Side-chain changes in a minibinder against a Flavobacterium ERCC4 domain-containing protein

The target was an ERCC4 domain-containing protein from Flavobacterium, possibly a single domain of it. Its site comprised a strand, neighbouring helices and loops.

Target sequence: MFLNFLKNFSIKKNVKKSLSDTVPNHADRKIHTVGLLIDETHFIEKEALIKKITDRGIALNQVQIVVYREKKRKSDVYLYPTFTRKDIGWKGKNKNESVAAFIAQEFDMLISYYDTEKAPLLYVTNASIARFKVGFSTVDKRLNHFMIHSNVENYKVFTEELFKYLKILNKI

Starting 66-residue minibinder: MSKEIQAKLEKIDEKGRVYLSINDKDGGSNRYVIIAFSNKKEAIIFAEKIIKKLKKEEKKKKKKRR

The two are predicted to dock like this:
């Protein structure tokens, strides 16, 4: 308990220090590949969110998904690559190969689908080399290029607002 | 009916990054987005694009009605 608190604090501190190096990029570039980072703690409608994204013209095979959970159980079957806080070390070193591949892929757009700051989630969003980062306004504004004022339960509003502005920005 | 889009300066941080909030009044006061820009110049250019795009869409709607 206490060591996990110190670890999370250290990771958050390191992420927040590096946020000054992030440069917003609004170049006119169409979005084809999408990374989707989901905190599954209180959000169970992943398939509905994915459907809303693909309904807007993003090919399903162009969407890559990584899920964060507080705990993994041996008895559970996970449909998507899944990580926990144990996968992210004290200095922010990632131990999960799926997360490493996700971070290293230069998605046209990363959707960080969490409205609460948690060190492992902040780490992945910040470490990603995606060209356009999208998230919620309740997360440190420096982390993302585009932020939607909503909550995780309201995925319909989130996708509606996102794709409205993607069209205005000539990204779709 | 014409839409009003309200753009507000939310913050300029210590590195000169600019954060604009965009609100669609028809969607209510709690429905907005925040967009980050590297500097004031880029934020101004974006705001001008938004205004131009909306004026174009308004003209198209009037033309279709006639």

All structures and binding changes here were computed, and none was measured. The binder's third strand paired with the target backbone at His145, Met147 and His149, while its helix lay against target Ile168 and Leu169. Each variant was made from, and compared with, the best design so far, called the reference. Substitutions always refer to the binder.

Ile22Val+Asn30Glu+Phe37Trp gave a large predicted loss. The shorter valine in the second strand no longer reached target Tyr165, and the bulkier tryptophan in the third lost phenylalanine's contact with target His26. Either could have mattered, whereas position 30 had little contact to lose.

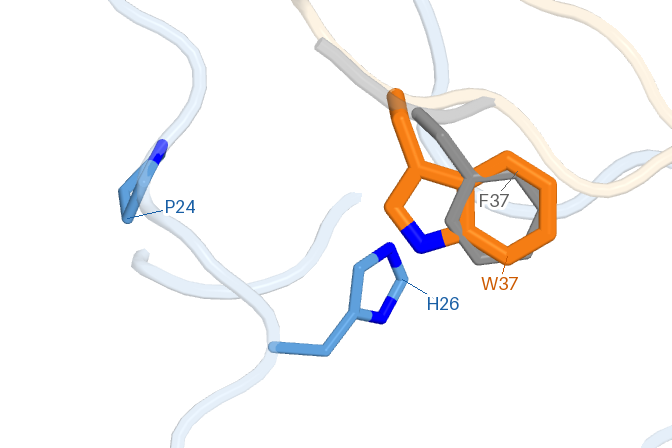
Phe37Trp near target Pro24 and His26, with the old side chain gray, the new one orange and target residues blue. Each close-up shows one of several predicted models, with close polar atoms joined by dashes; the text counts only contacts that most of the models share.

Arg17Tyr+Asn30Arg+Tyr32Lys left computed binding about level. Arg17 had hydrogen-bonded to the target backbone at Leu19 and Thr22, while tyrosine only grazed target Asp21 and Val23. Lys32 gave up a side-chain hydrogen bond to target His149 but kept the backbone pairing.

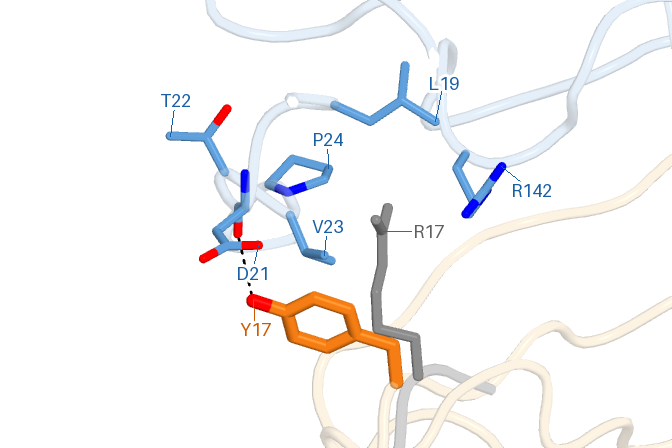
Arg17Tyr beside target Leu19, Asp21, Thr22 and Val23.

With Glu14Lys+Ile22Thr+Lys53His, predicted affinity fell. Thr22 stayed against target Tyr165 and added a hydrogen bond, but His53 in the helix lost lysine's contact with target Ile168. The new bond may not have repaid the reduced nonpolar contact.

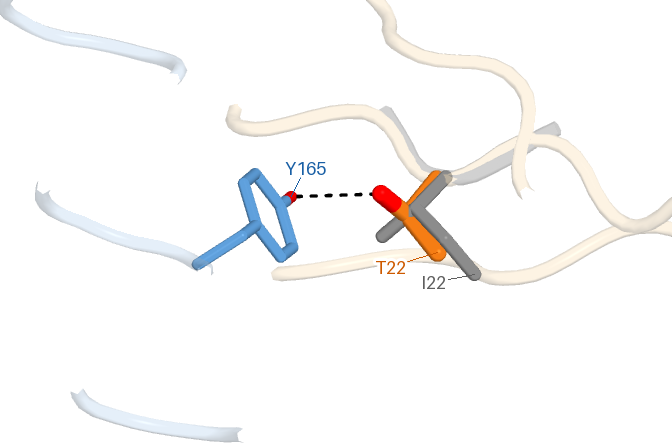
Ile22Thr beside target Tyr165.

Asp13His+Tyr32Phe+Ile50Val made little difference to predicted binding. Phe32 still rested on target His149 without the hydroxyl, again suggesting that tyrosine's hydrogen bond was dispensable. In the helix, Val50 kept contact with target Ile168 and also met Tyr165.

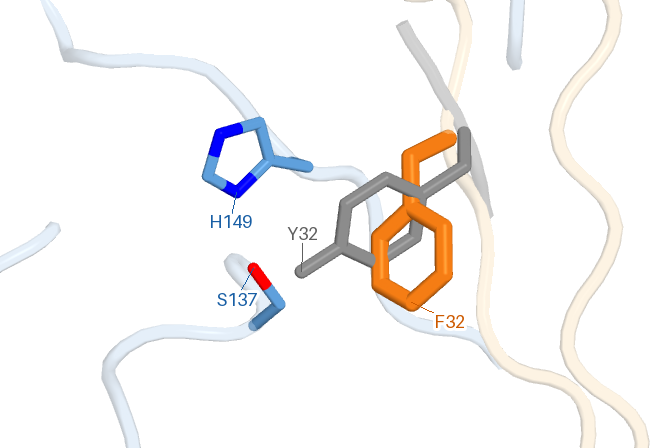
Tyr32Phe with target Ser137 and His149.

Arg17Tyr+Tyr32Lys+Ala36Lys produced a predicted gain and became the reference. Lys36 retained alanine's third-strand contacts and reached into a target loop, forming a salt bridge with Asp21 and hydrogen bonds with Thr22. Tyr17 lay against target Asp21 and Pro24. Lys36 was the likeliest contributor, since the other two substitutions had appeared in a neutral variant, although Asn30Arg there made the comparison imperfect.

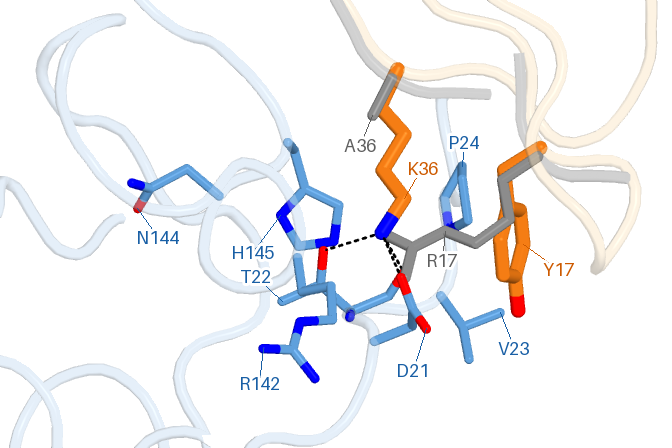
Ala36Lys and Arg17Tyr near target Asp21, Thr22, Pro24 and His145.

Ile22Ala+Asp24Met+Ser38Ala was predicted to impair binding. Each substitution removed an interaction: Ile22's packing against target Tyr165, Asp24's salt bridge with target Lys164, and Ser38's hydrogen bond to the backbone of target Pro24. Their individual costs could not be separated.

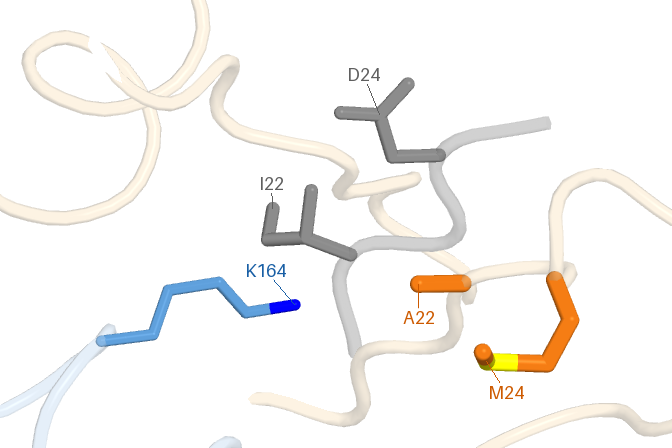
Asp24Met and Ile22Ala with target Lys164, the old binder laid onto the new pose.

Computed binding went down sharply with Phe37His+Glu42Phe+Ile50Leu. In the reference, Phe37 had contacted target His26, and Ile50 had sat against target Tyr165 and Ile168. The variant could not be placed reliably, so no new contacts were available to explain the drop.

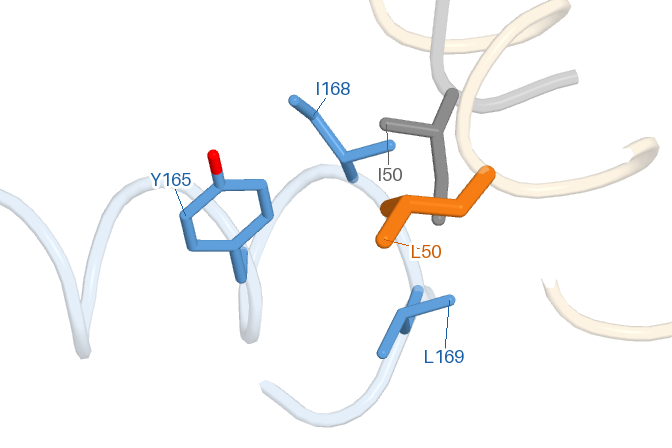
Ile50Leu with target Tyr165, Ile168 and Leu169.

Tyr19Asp+Lys36Met+Leu54Met was expected to hurt badly, and its binding mode was uncertain. Methionine could not supply Lys36's charge or its side-chain hydrogen bonds to the target loop. Removing the Tyr19 ring from target Lys141, or altering Leu54 against the target helix, may also have contributed.

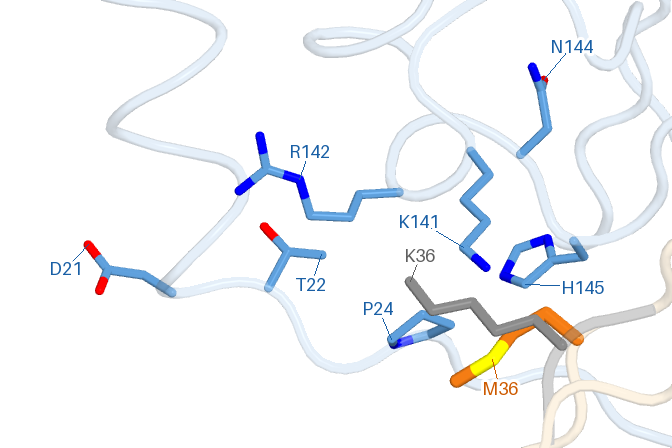
Lys36Met near target Asp21, Thr22, Pro24 and His145.

For Lys36Glu+Phe37Leu+Glu57Ala, predicted affinity fell steeply, and no dependable complex emerged. An acid replaced the lysine that had paired with target Asp21, making charge repulsion a plausible cause. Position 37 also lost its ring beside target His26, while Glu57 had made no lasting contact.

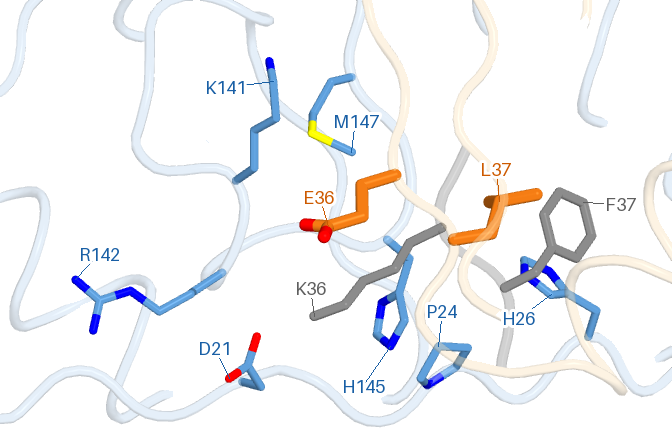
Lys36Glu and Phe37Leu near target Asp21 and His26, the variant laid onto the earlier design's pose.

Ile22Val+Phe37Leu+Leu54Phe left predicted affinity essentially unchanged. Val22 and Leu37 still met target Tyr165 and His26 respectively, though Phe54 lost leucine's contacts with the target helix. That Leu37 was tolerated here pointed further toward Glu36 as the previous variant's problem.

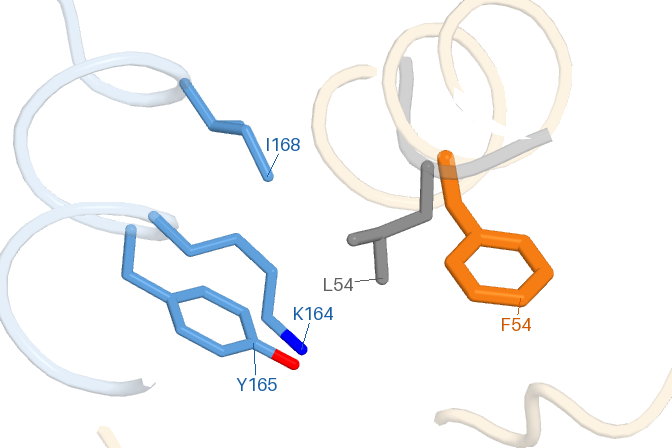
Leu54Phe with target Lys164, Tyr165 and Ile168.

Lys36Ala+Ile50Gly+Leu54Pro brought a large predicted loss, with no trustworthy placement. Alanine removed Lys36's reach, but the starting design had docked with it. Glycine and proline probably added damage, since both tend to destabilize helices and both replaced side chains facing target Tyr165 and Ile168.

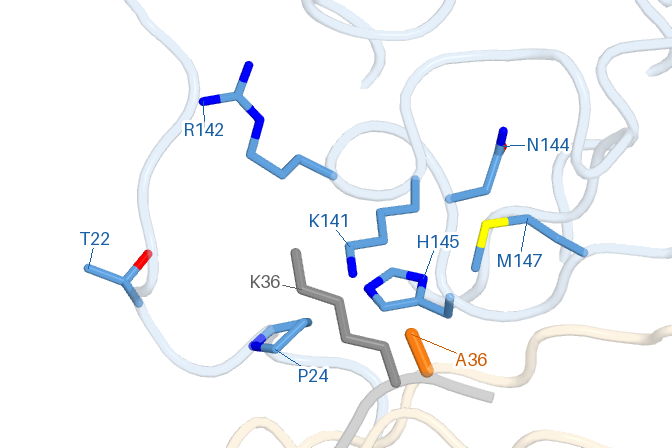
Lys36Ala near target Thr22, Pro24 and His145.

Arg31Tyr+Phe37Trp+Ser38Glu was predicted to impair binding severely. Arg31 had formed salt bridges with target Glu160 and Glu161, which neutral tyrosine could not replace. Trp37 had also featured in an earlier large loss, but without a reliable model the cause remained open.

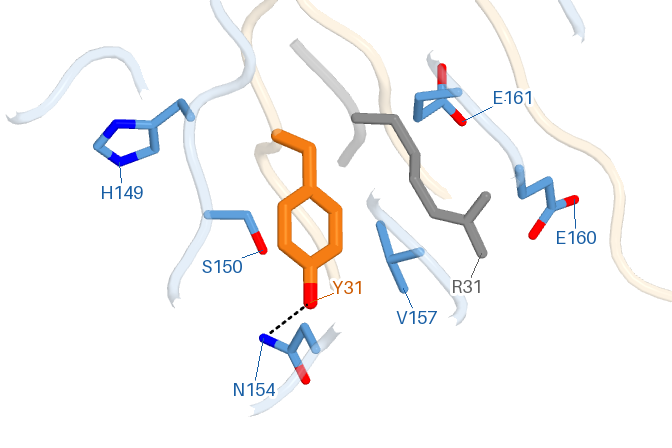
Arg31Tyr with target Val157, Glu160 and Glu161.

With Lys11Asp+Phe37Tyr+Lys56Glu, computed binding went up, and all three were carried into the new reference. Lys11 in the first strand had made no steady contact, whereas Asp11 formed a salt bridge with target Lys141. Tyr37 stayed against target His26, Glu56 remained off the interface, and Lys36 gained a hydrogen bond to the backbone of target Arg142. The new charge pair was a plausible explanation, though no variant isolated it.

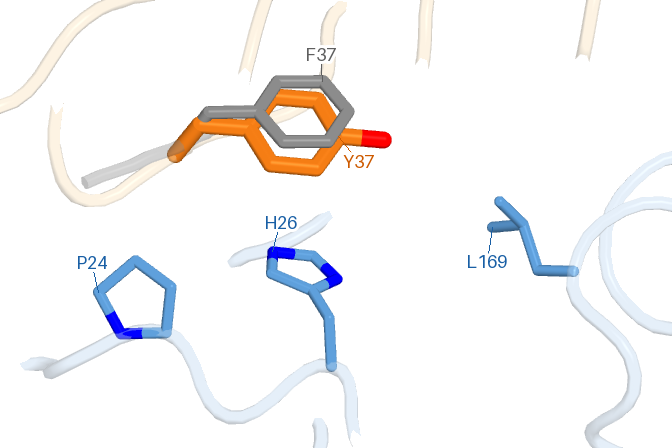
Phe37Tyr with target Pro24, His26 and Leu169.

Asp11Asn+Ile35Phe+Glu57Asp sent predicted affinity far down. Neutral Asn11 lost the salt bridge with target Lys141. Phe35 still contacted target Phe146, but Tyr17 came off target Pro24 and Arg31 off target Val157, perhaps because the larger ring shifted the fit.

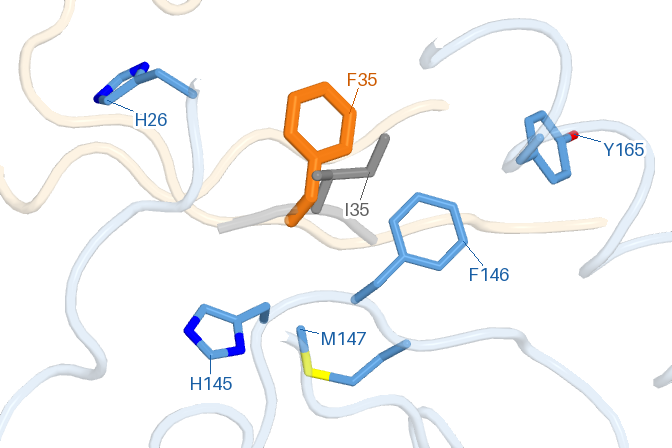
Ile35Phe among target His145, Phe146, Met147 and Tyr165.

Computed binding held about steady with Arg31Lys+Lys32Ile+Lys53Ala. Lys31 lay against target Glu161 without arginine's salt bridges, suggesting that these were not essential. Ile32 preserved the backbone pairing with target His149, and Ala53 still touched target Ile168.

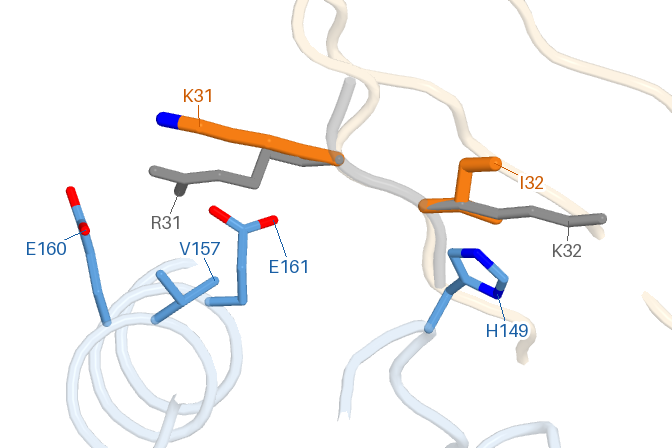
Lys32Ile and Arg31Lys near target His149, Glu160 and Glu161.

Lys32Asn+Val33Phe+Ile34Trp was expected to hurt greatly. Val33 had nestled among target Phe146, Ile148 and Tyr165, and Ile34 had paired with target Met147. Two large rings may have crowded the paired strands, though the model was too uncertain to show it.

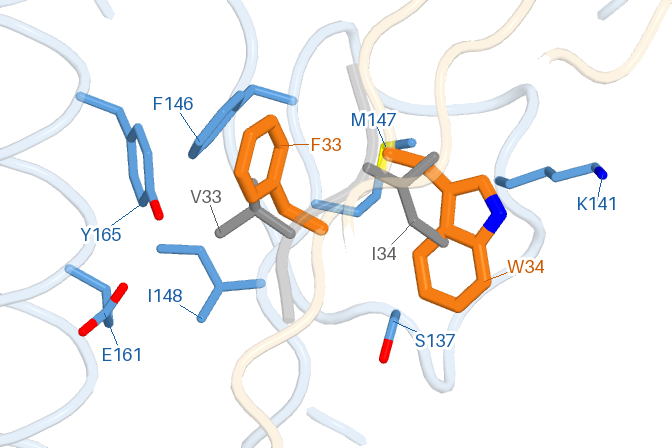
Ile34Trp and Val33Phe with target Phe146, Met147, Ile148 and Tyr165.

Lys32Glu+Phe46Arg+Glu57Ala yielded no clear predicted change. Glu32 kept the backbone bond to target His149 despite the charge reversal. Arg46 traded phenylalanine's packing against target His26 and Leu169 for a hydrogen bond to the His26 backbone.

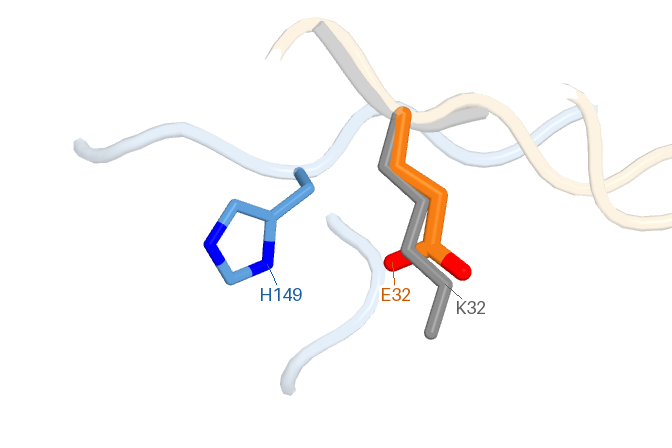
Lys32Glu beside target His149.

Val33Tyr+Lys49Leu+Ile50Gly caused a large predicted loss and left the docking unresolved. Lys49 had only brushed the target, so the likelier causes were another large ring at position 33 and the removal of Ile50's side chain from target Tyr165, Ile168 and Leu169.

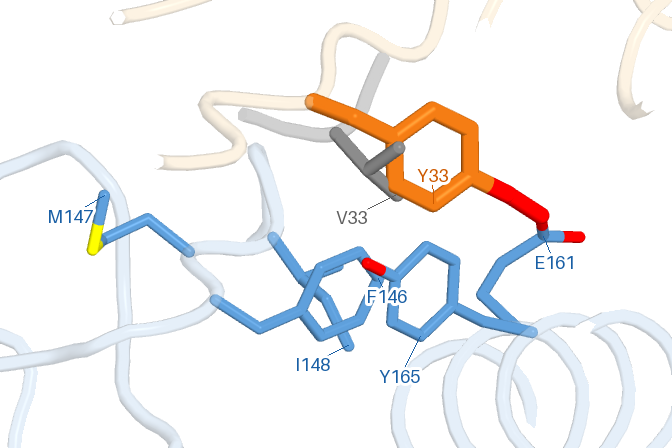
Val33Tyr with target Phe146, Ile148 and Tyr165.

The best design overall was the starting binder plus Lys11Asp+Arg17Tyr+Tyr32Lys+Ala36Lys+Phe37Tyr+Lys56Glu, a predicted gain over the start with a confidently modelled interface.

Final sequence: MSKEIQAKLEDIDEKGYVYLSINDKDGGSNRKVIIKYSNKKEAIIFAEKIIKKLKEEEKKKKKKRR

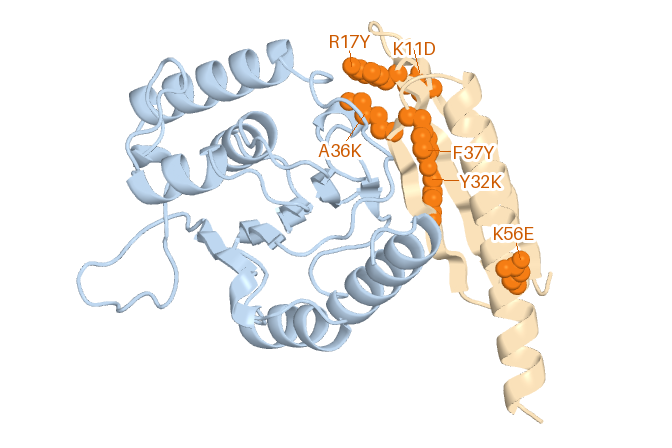
The whole final complex, with the target pale blue, the binder pale orange and side chains that differ from the start as orange spheres.

The predictions favored a binder strand paired through positions 32, 34 and 36 with target His149, Met147 and His145. Position 32 accepted varied side chains, while compact, branched Val33, Ile34 and Ile35 appeared best left alone. Around that core they favored Lys36 reaching the target backbone at Thr22 and Arg142, Asp11 facing target Lys141, and tyrosine, phenylalanine or leucine at 37 against target His26. Toward the target helix, the favored design kept a positive residue at 31, Asp24 opposite target Lys164, and aliphatic side chains at 22 and 50.

The choices to avoid, with the caveat that each came alongside other substitutions, were large aromatics at binder positions 33 to 35, tryptophan at 37, an acid at 36, and glycine or proline on the helix's binding face.